Engineer: The target is an HTH arsR-type domain-containing protein from Sulfolobaceae: MQRMMFLKEEQIKLILDPLNYKILELLINEELNPTQISQKLDIPIPTVWRRLNKLEKGGLIEVVKVTRLNNIRSKFYRAKAVYYSFPITFKVSPKDEKVKEIYERFTKILTEIYGLIGKYNTIPPGVDPIDYSVLLDVIANLEVVLEKEEEIRELLEISKKLFFSLVKADDK

The starting design is an 81-residue minibinder: VDIQKLYEEFLDKVDAMKSPEEIRKYHNEVRPLSKSLFDKFKKEGDKENVDMVIQNFAFFSGHVSKFVPGTYKDVVDTLFN

Predicted starting complex, target first:
Amino acid sequence: MQRMMFLKEEQIKLILDPLNYKILELLINEELNPTQISQKLDIPIPTVWRRLNKLEKGGLIEVVKVTRLNNIRSKFYRAKAVYYSFPITFKVSPKDEKVKEIYERFTKILTEIYGLIGKYNTIPPGVDPIDYSVLLDVIANLEVVLEKEEEIRELLEISKKLFFSLVKADDK
Amino acid sequence: VDIQKLYEEFLDKVDAMKSPEEIRKYHNEVRPLSKSLFDKFKKEGDKENVDMVIQNFAFFSGHVSKFVPGTYKDVVDTLFN
């Protein structure tokens, strides 16, 4: 299981589905077969099968074990990663040049956060992978915010001034 | 090109290296490649792959920073300047 996966748009659509998200969350924590997932989430096995097929084809989960008892095969699944990273760039181009400039400055700050996450990418033995990953996410964000405090305050001030000037003009 | 697989190979190579000096040299080889990919996808309007290059190069540079401190800060200078 990877520590981090960078999501493509099609994978984001899969994760944003609430039931797919619940299944994925279980599979980050445990290797489970469809019957176990059905029992834990109280959903029908055919529904679990359809969701697992979509998640596997989407590259978010994988089969990690296959068991046989008599003539019955059972596939056990696991999430491919502990941490799933969303895109940091804007999907549409802002029309206003000042808005474009503000967003580029914001993107540079976010880029440094990913760098810090990469620095601590190895999970120590005996540490829960989820607790480690959550704490790392918090630390990387807070360290960059504190390191760049003056730049962030300036960017926020400029962003607010432009934002409220647009809202005020629309009210007229 | 699968950008995530490419950078996974770069990570594997760094993990096989024995000295910070060797790792720094390798990072300096990956920087112009990352810039080239970034510029290519940006010119093509391929926003998904622009994001993949930013995230993967930042992550790779962060990993390198374990051996060559401060390297993760080179990402912004490389891609955006």

Where do they meet?

Analyst: Binder helices 3 and 4 lie against a target helix running through K108, T111, Y114 and G118, and against nearby strand and loop residues, including M4, F6, P87 and T89. All the structures and effects here are computed predictions of the interface, not measurements.

Engineer: Take K73→I + F80→H in the binder. K73 forms a salt bridge with target E147, and F80 rests against target E104 and K108. What's this likely to do to binding?

Analyst: Likely diminish it. The mutant has no reliable predicted placement. Losing a charge pair could matter, as could a smaller, more polar ring at 80.

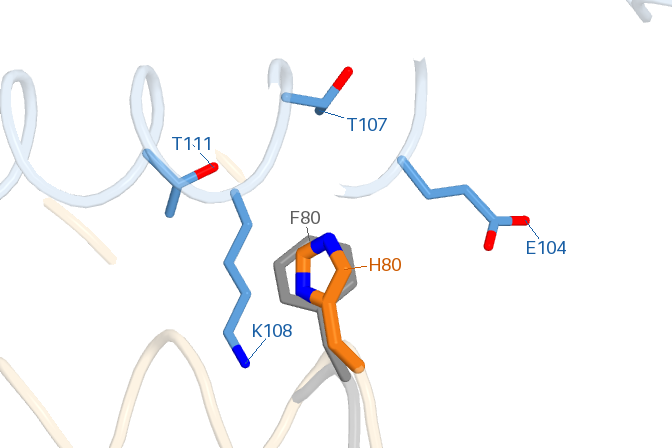
F80→H near target E104, T107, K108 and T111, with the old side chain gray, the new one orange and target residues blue. Throughout, dashed lines are the polar contacts of just the one model drawn; the description keeps to bonds found in a majority of the models.

Engineer: In helix 1, Q4 grazes target M5 and F6, while E8 has no steady partner. Can Q4→Y + E8→D out-bind the starting design?

Analyst: No, it is predicted to fall short, and its position on the target is uncertain. Such sparse original contacts don't explain why.

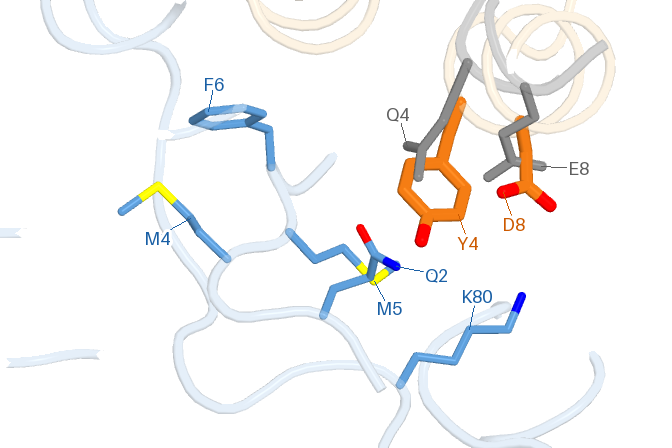
Q4→Y + E8→D near target Q2, M4, M5 and F6.

Engineer: Would E48→D + H63→Y + F80→L be a stronger or weaker candidate? E48 touches target K8 and sits near the like-charged E9, H63 brushes target G118 and K119, and F80 lies on E104 and K108.

Analyst: Weaker, it seems, with no dependable docking. Both mutants replacing F80 fare worse, so its phenyl ring may be useful, but neither isolates it.

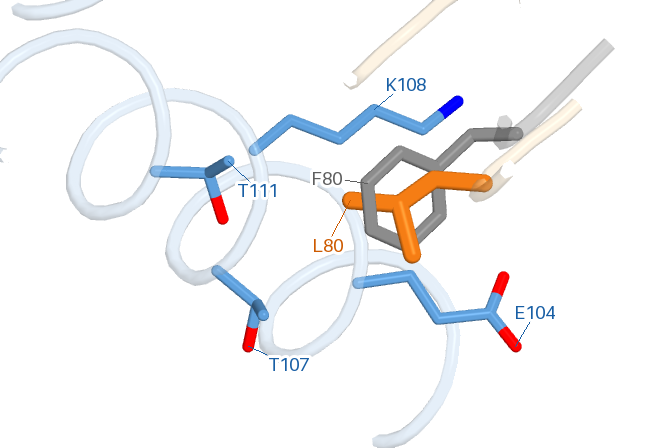
F80→L near target E104, T107, K108 and T111.

Engineer: In helix 3, D51 touches target P87 and hydrogen-bonds to T89. Q55 meets target F6 and Y114, and F59 nestles among M4, F6, I117, G118 and N121. True or false: D51→R + Q55→A + F59→Y changes binding very little.

Analyst: False; predicted binding deteriorates, and no clear arrangement emerges. Arginine cannot accept hydrogen bonds as aspartate does, and alanine offers less surface, so either might contribute.

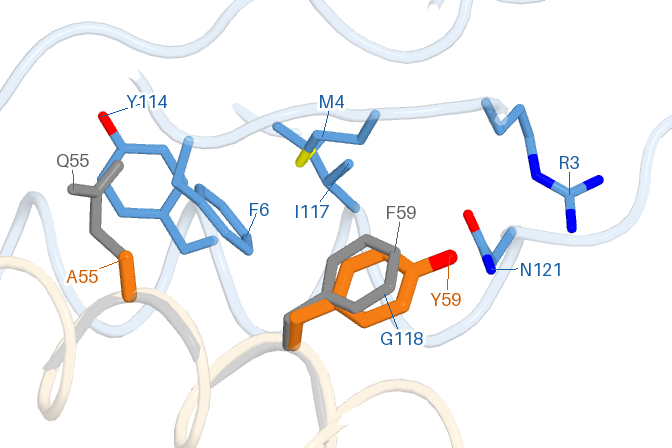
F59→Y + Q55→A, overlaid on the earlier design's pose, near target M4, F6, Y114, I117 and N121.

Engineer: What's F59→Y + Y72→R likely to do? F59 has those same neighbours, and Y72, in helix 4, lies against target G115 and L116.

Analyst: Likely enhance binding greatly. Y59 keeps the ring's contacts and adds a hydrogen bond to target N121. R72 still covers G115 and L116 while forming salt bridges with target E112 and E147. Binder Q4 gains hydrogen bonds to the target backbone, though some contacts with T111 and K119 go. Both changes add polar partners while preserving packing, which plausibly explains the gain. This becomes the current lead.

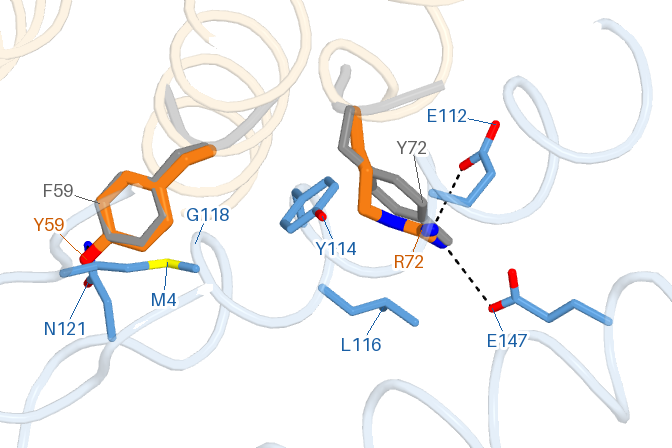
F59→Y + Y72→R near target M4, E112, L116, N121 and E147.

Engineer: Can I54→L + N56→F + K73→H out-bind the current lead? I54 touches target T111 and N56 target F6. K73 pairs with target E147 but is near the positive K148.

Analyst: Yes, the prediction says it can. L54 reaches target I88 as well as T111, F56 sets a ring against F6, and H73 hydrogen-bonds to E112. Binder I3 and Y7 also settle onto F6, and Y7 takes over the N121 bond from Y59. Better hydrophobic packing and less charge repulsion may both help. All three changes carry forward.

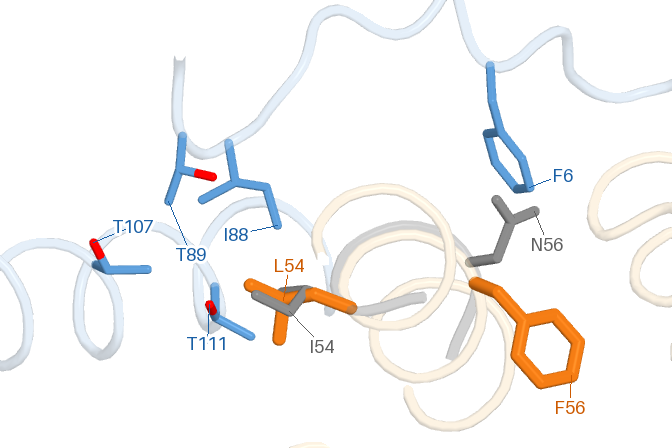
I54→L + N56→F near target F6, I88 and T111.

Engineer: Would Y7→S + D51→R be stronger or weaker? Y7 covers target M4 and F6 and bonds to N121. D51 now hydrogen-bonds to the target backbone at I88 and T89, and to T89's side chain.

Analyst: Much weaker, it seems. S7 retains only F6. R51 still touches I88 but trades those hydrogen bonds for a bond to target L7's backbone. The loop probably wants a short acceptor, although losing the tyrosine could cost as much.

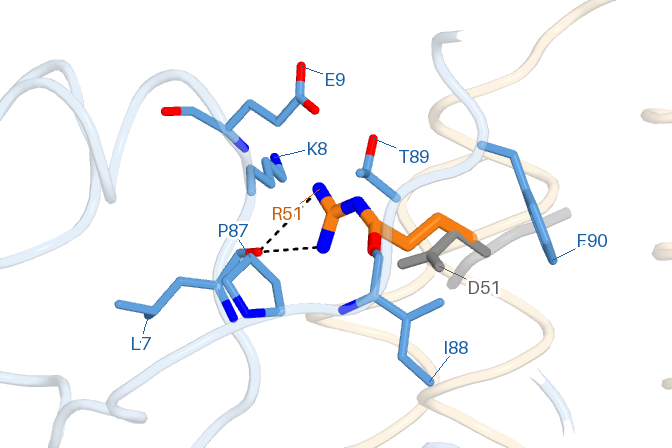
D51→R near target L7, P87, I88 and T89.

Engineer: D12, in helix 1, forms a salt bridge with target R3, and V76, in helix 4, touches target K108. True or false: D12→L + V76→I changes binding very little.

Analyst: False; modelled binding deteriorates sharply, leaving no trustworthy placement. Leucine cannot pair with R3's charge, and isoleucine might crowd the target helix.

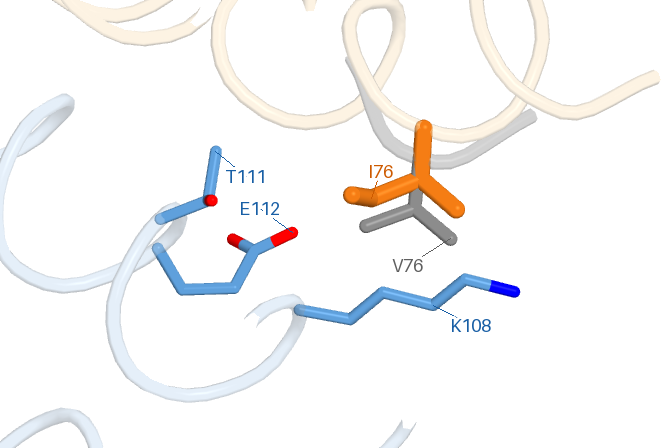
V76→I near target K108, T111 and E112.

Engineer: What's E8→N + D12→P + K47→Y likely to do? E8 and D12 both pair with target R3, and E8 also bonds to the R3 and M4 backbone. K47 hydrogen-bonds to target S93.

Analyst: Likely diminish binding severely. The complex is unresolved in the prediction. The mutant strips negative charge from around R3, and proline, lacking a backbone NH, may also disrupt helix 1.

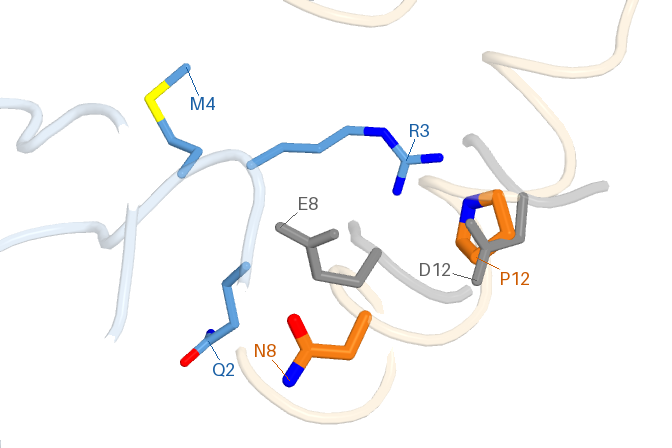
E8→N + D12→P, overlaid on the earlier design's pose, near target Q2, R3 and M4.

Engineer: Can D51→S + L54→I + R72→Y beat the current lead? D51 holds the target's I88–T89 backbone, L54 touches I88 and T111, and R72 pairs with E112 and E147.

Analyst: No, it is expected to fall far short, and its docking is unclear. Positions 54 and 72 revert to their starting residues, giving up the salt bridges at 72. Serine may also be too short to replace aspartate.

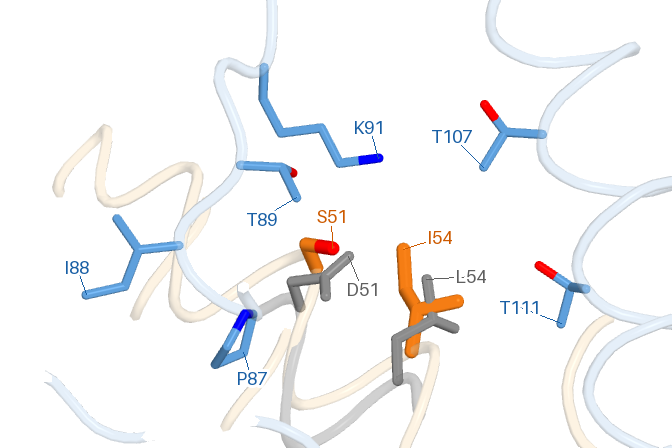
D51→S + L54→I near target P87, I88, T89 and T111.

Engineer: Would E8→Y + R72→K be stronger or weaker? E8 engages target Q2, R3 and M4, while R72 lies on target L116 and pairs with E112 and E147.

Analyst: Far weaker, by prediction. Y8 keeps Q2 and the M4 backbone bond but loses R3, as do binder L11 and D12. K72 touches L116 without either salt bridge. Charge alone seems insufficient there; arginine's longer reach and broad tip may be what spans the glutamates.

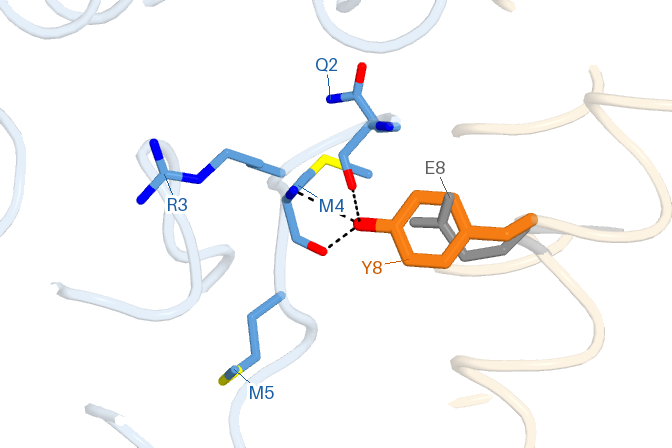
E8→Y near target Q2, R3, M4 and M5.

Engineer: D15, in helix 1, also pairs with target R3, and D51 bonds to target I88 and T89. True or false: D15→E + D51→K changes binding very little.

Analyst: False; computed binding deteriorates badly, with no convincing fit. D15→E preserves charge, so I suspect lysine more, since it cannot accept hydrogen bonds from the loop.

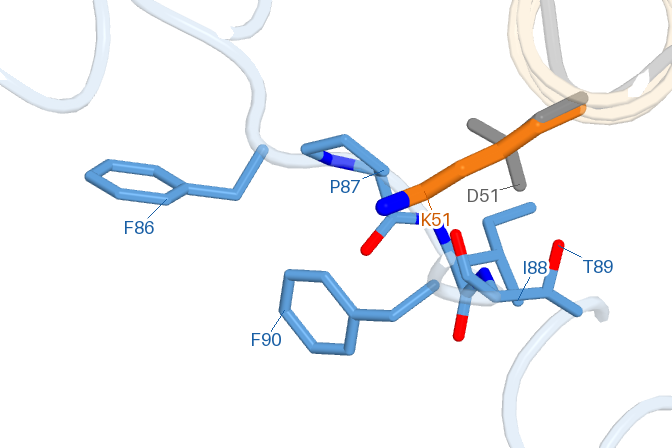
D51→K, overlaid on the earlier design's pose, near target P87, I88 and T89.

Engineer: What's D51→T + R72→I + F80→D likely to do? D51 meets the target's P87–T89 stretch, R72 its E112 and E147, and F80 its E104 and K108.

Analyst: Likely diminish binding greatly. Where it would sit is uncertain. Threonine lacks the carboxylate, isoleucine cannot form salt bridges, and D80 could repel E104. Any of these might be responsible.

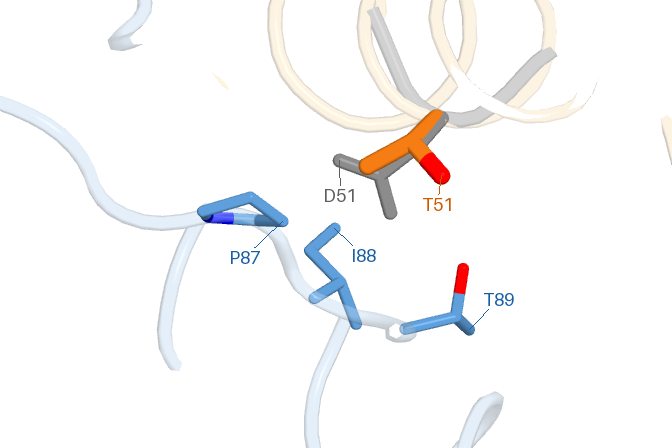
D51→T, overlaid on the earlier design's pose, near target P87, I88 and T89.

Engineer: Can Q4→Y + R72→A out-bind the current lead? Q4 hydrogen-bonds to the target backbone at M4 and F6, and R72 has its glutamate partners and L116.

Analyst: No, it falls far short in the prediction, without a credible binding mode. Glutamine's amide both donates and accepts hydrogen bonds, suiting an exposed strand edge. Tyrosine probably cannot copy that geometry, and alanine removes the charge at 72.

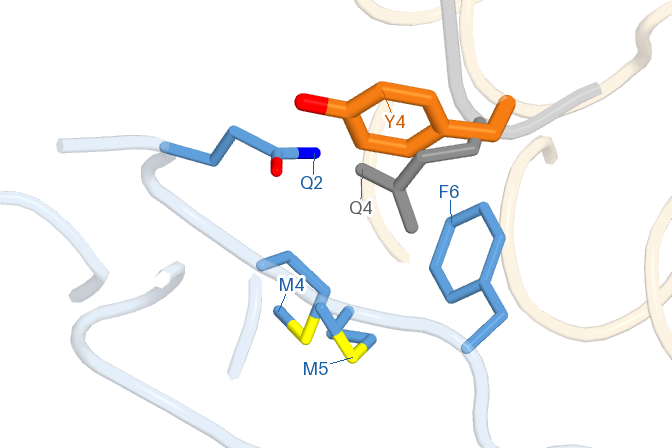
Q4→Y, overlaid on the earlier design's pose, near target M4, M5 and F6.

Engineer: Would N28→D + A58→S + H63→Y be stronger or weaker? N28, in helix 2, has no regular target contact. A58 touches target Y114, and H63 now hydrogen-bonds to target N121.

Analyst: Stronger, it seems. D28 stays out of contact, S58 lies against target T111, and Y63 trades the hydrogen bond for packing on G118 and N121. Glycine leaves a flat patch that a larger ring may cover well. H63→Y also appeared in a weaker mutant, so the credit remains with the combination, which becomes the current lead.

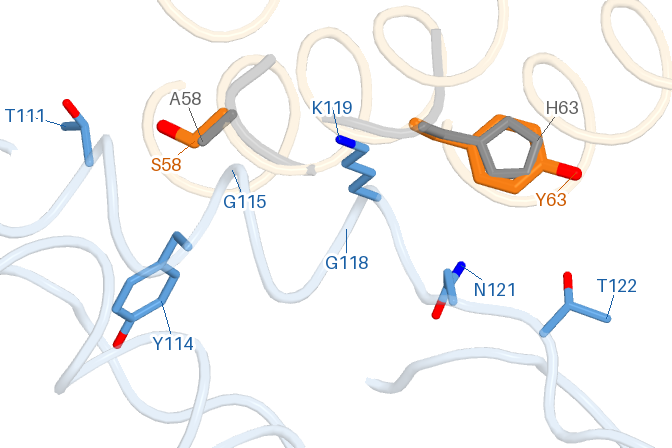
H63→Y + A58→S near target T111, Y114, G118 and N121.

Engineer: D51 still bonds to target I88 and T89, and L54 sits against I88 and T111. True or false: D51→K + L54→F changes binding very little.

Analyst: False; predicted binding deteriorates steeply, and the placement is unreliable. Lysine again removes the acceptor, while phenylalanine may be too bulky for leucine's space.

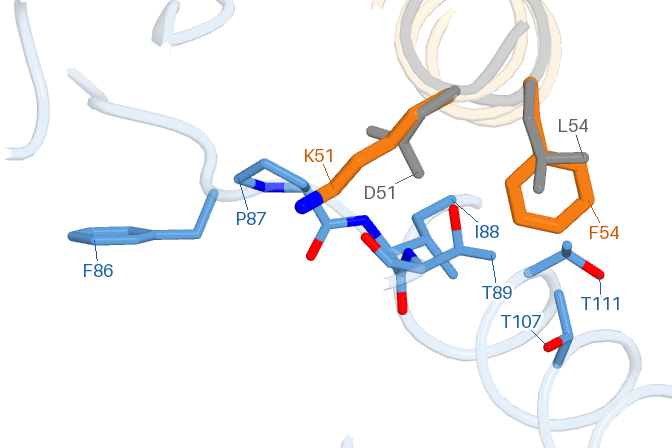
D51→K + L54→F, overlaid on the earlier design's pose, near target P87, I88, T89 and T111.

Engineer: Which design comes out best overall?

Analyst: The one carrying N28→D + I54→L + N56→F + A58→S + F59→Y + H63→Y + Y72→R + K73→H. It has a confidently modelled interface and is predicted to bind far better than the start: VDIQKLYEEFLDKVDAMKSPEEIRKYHDEVRPLSKSLFDKFKKEGDKENVDMVLQFFSYFSGYVSKFVPGTRHDVVDTLFN

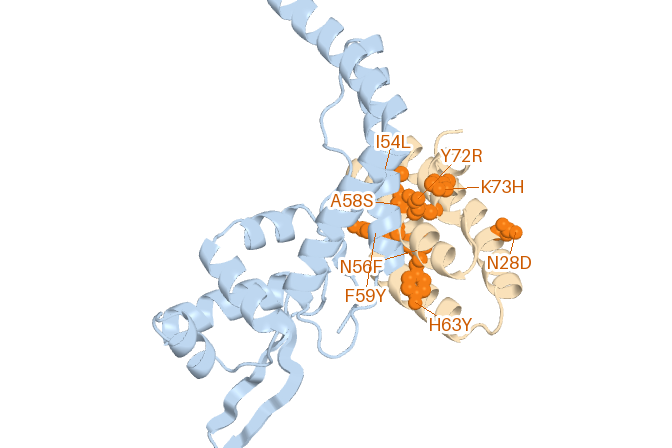
The final complex, with the target pale blue, the binder pale orange and side chains that differ from the start as orange spheres.

Engineer: So what does this target want from a binder?

Analyst: The predictions favor a nonpolar core with well-placed polar partners around it. Binder Y7, F56 and Y59 surround target F6, with Y59 now hydrogen-bonding to S85. L54 fits against target I88 and T111, Y63 covers G118, and F80 rests on E104 and K108.

Around these, they favor a short carboxylate at binder 51 for the target's I88–T89 backbone, arginine at 72 for E112 and E147, and glutamine at 4 for the M4–F6 backbone. Acidic residues at 8, 12 and 15 complement target R3.

They disfavor replacing D51, especially with a positive residue, swapping R72 even for lysine, removing the acids around R3, and giving up the rings at 7 or 80. Every mutant combines changes, so each preference for a single position is an inference.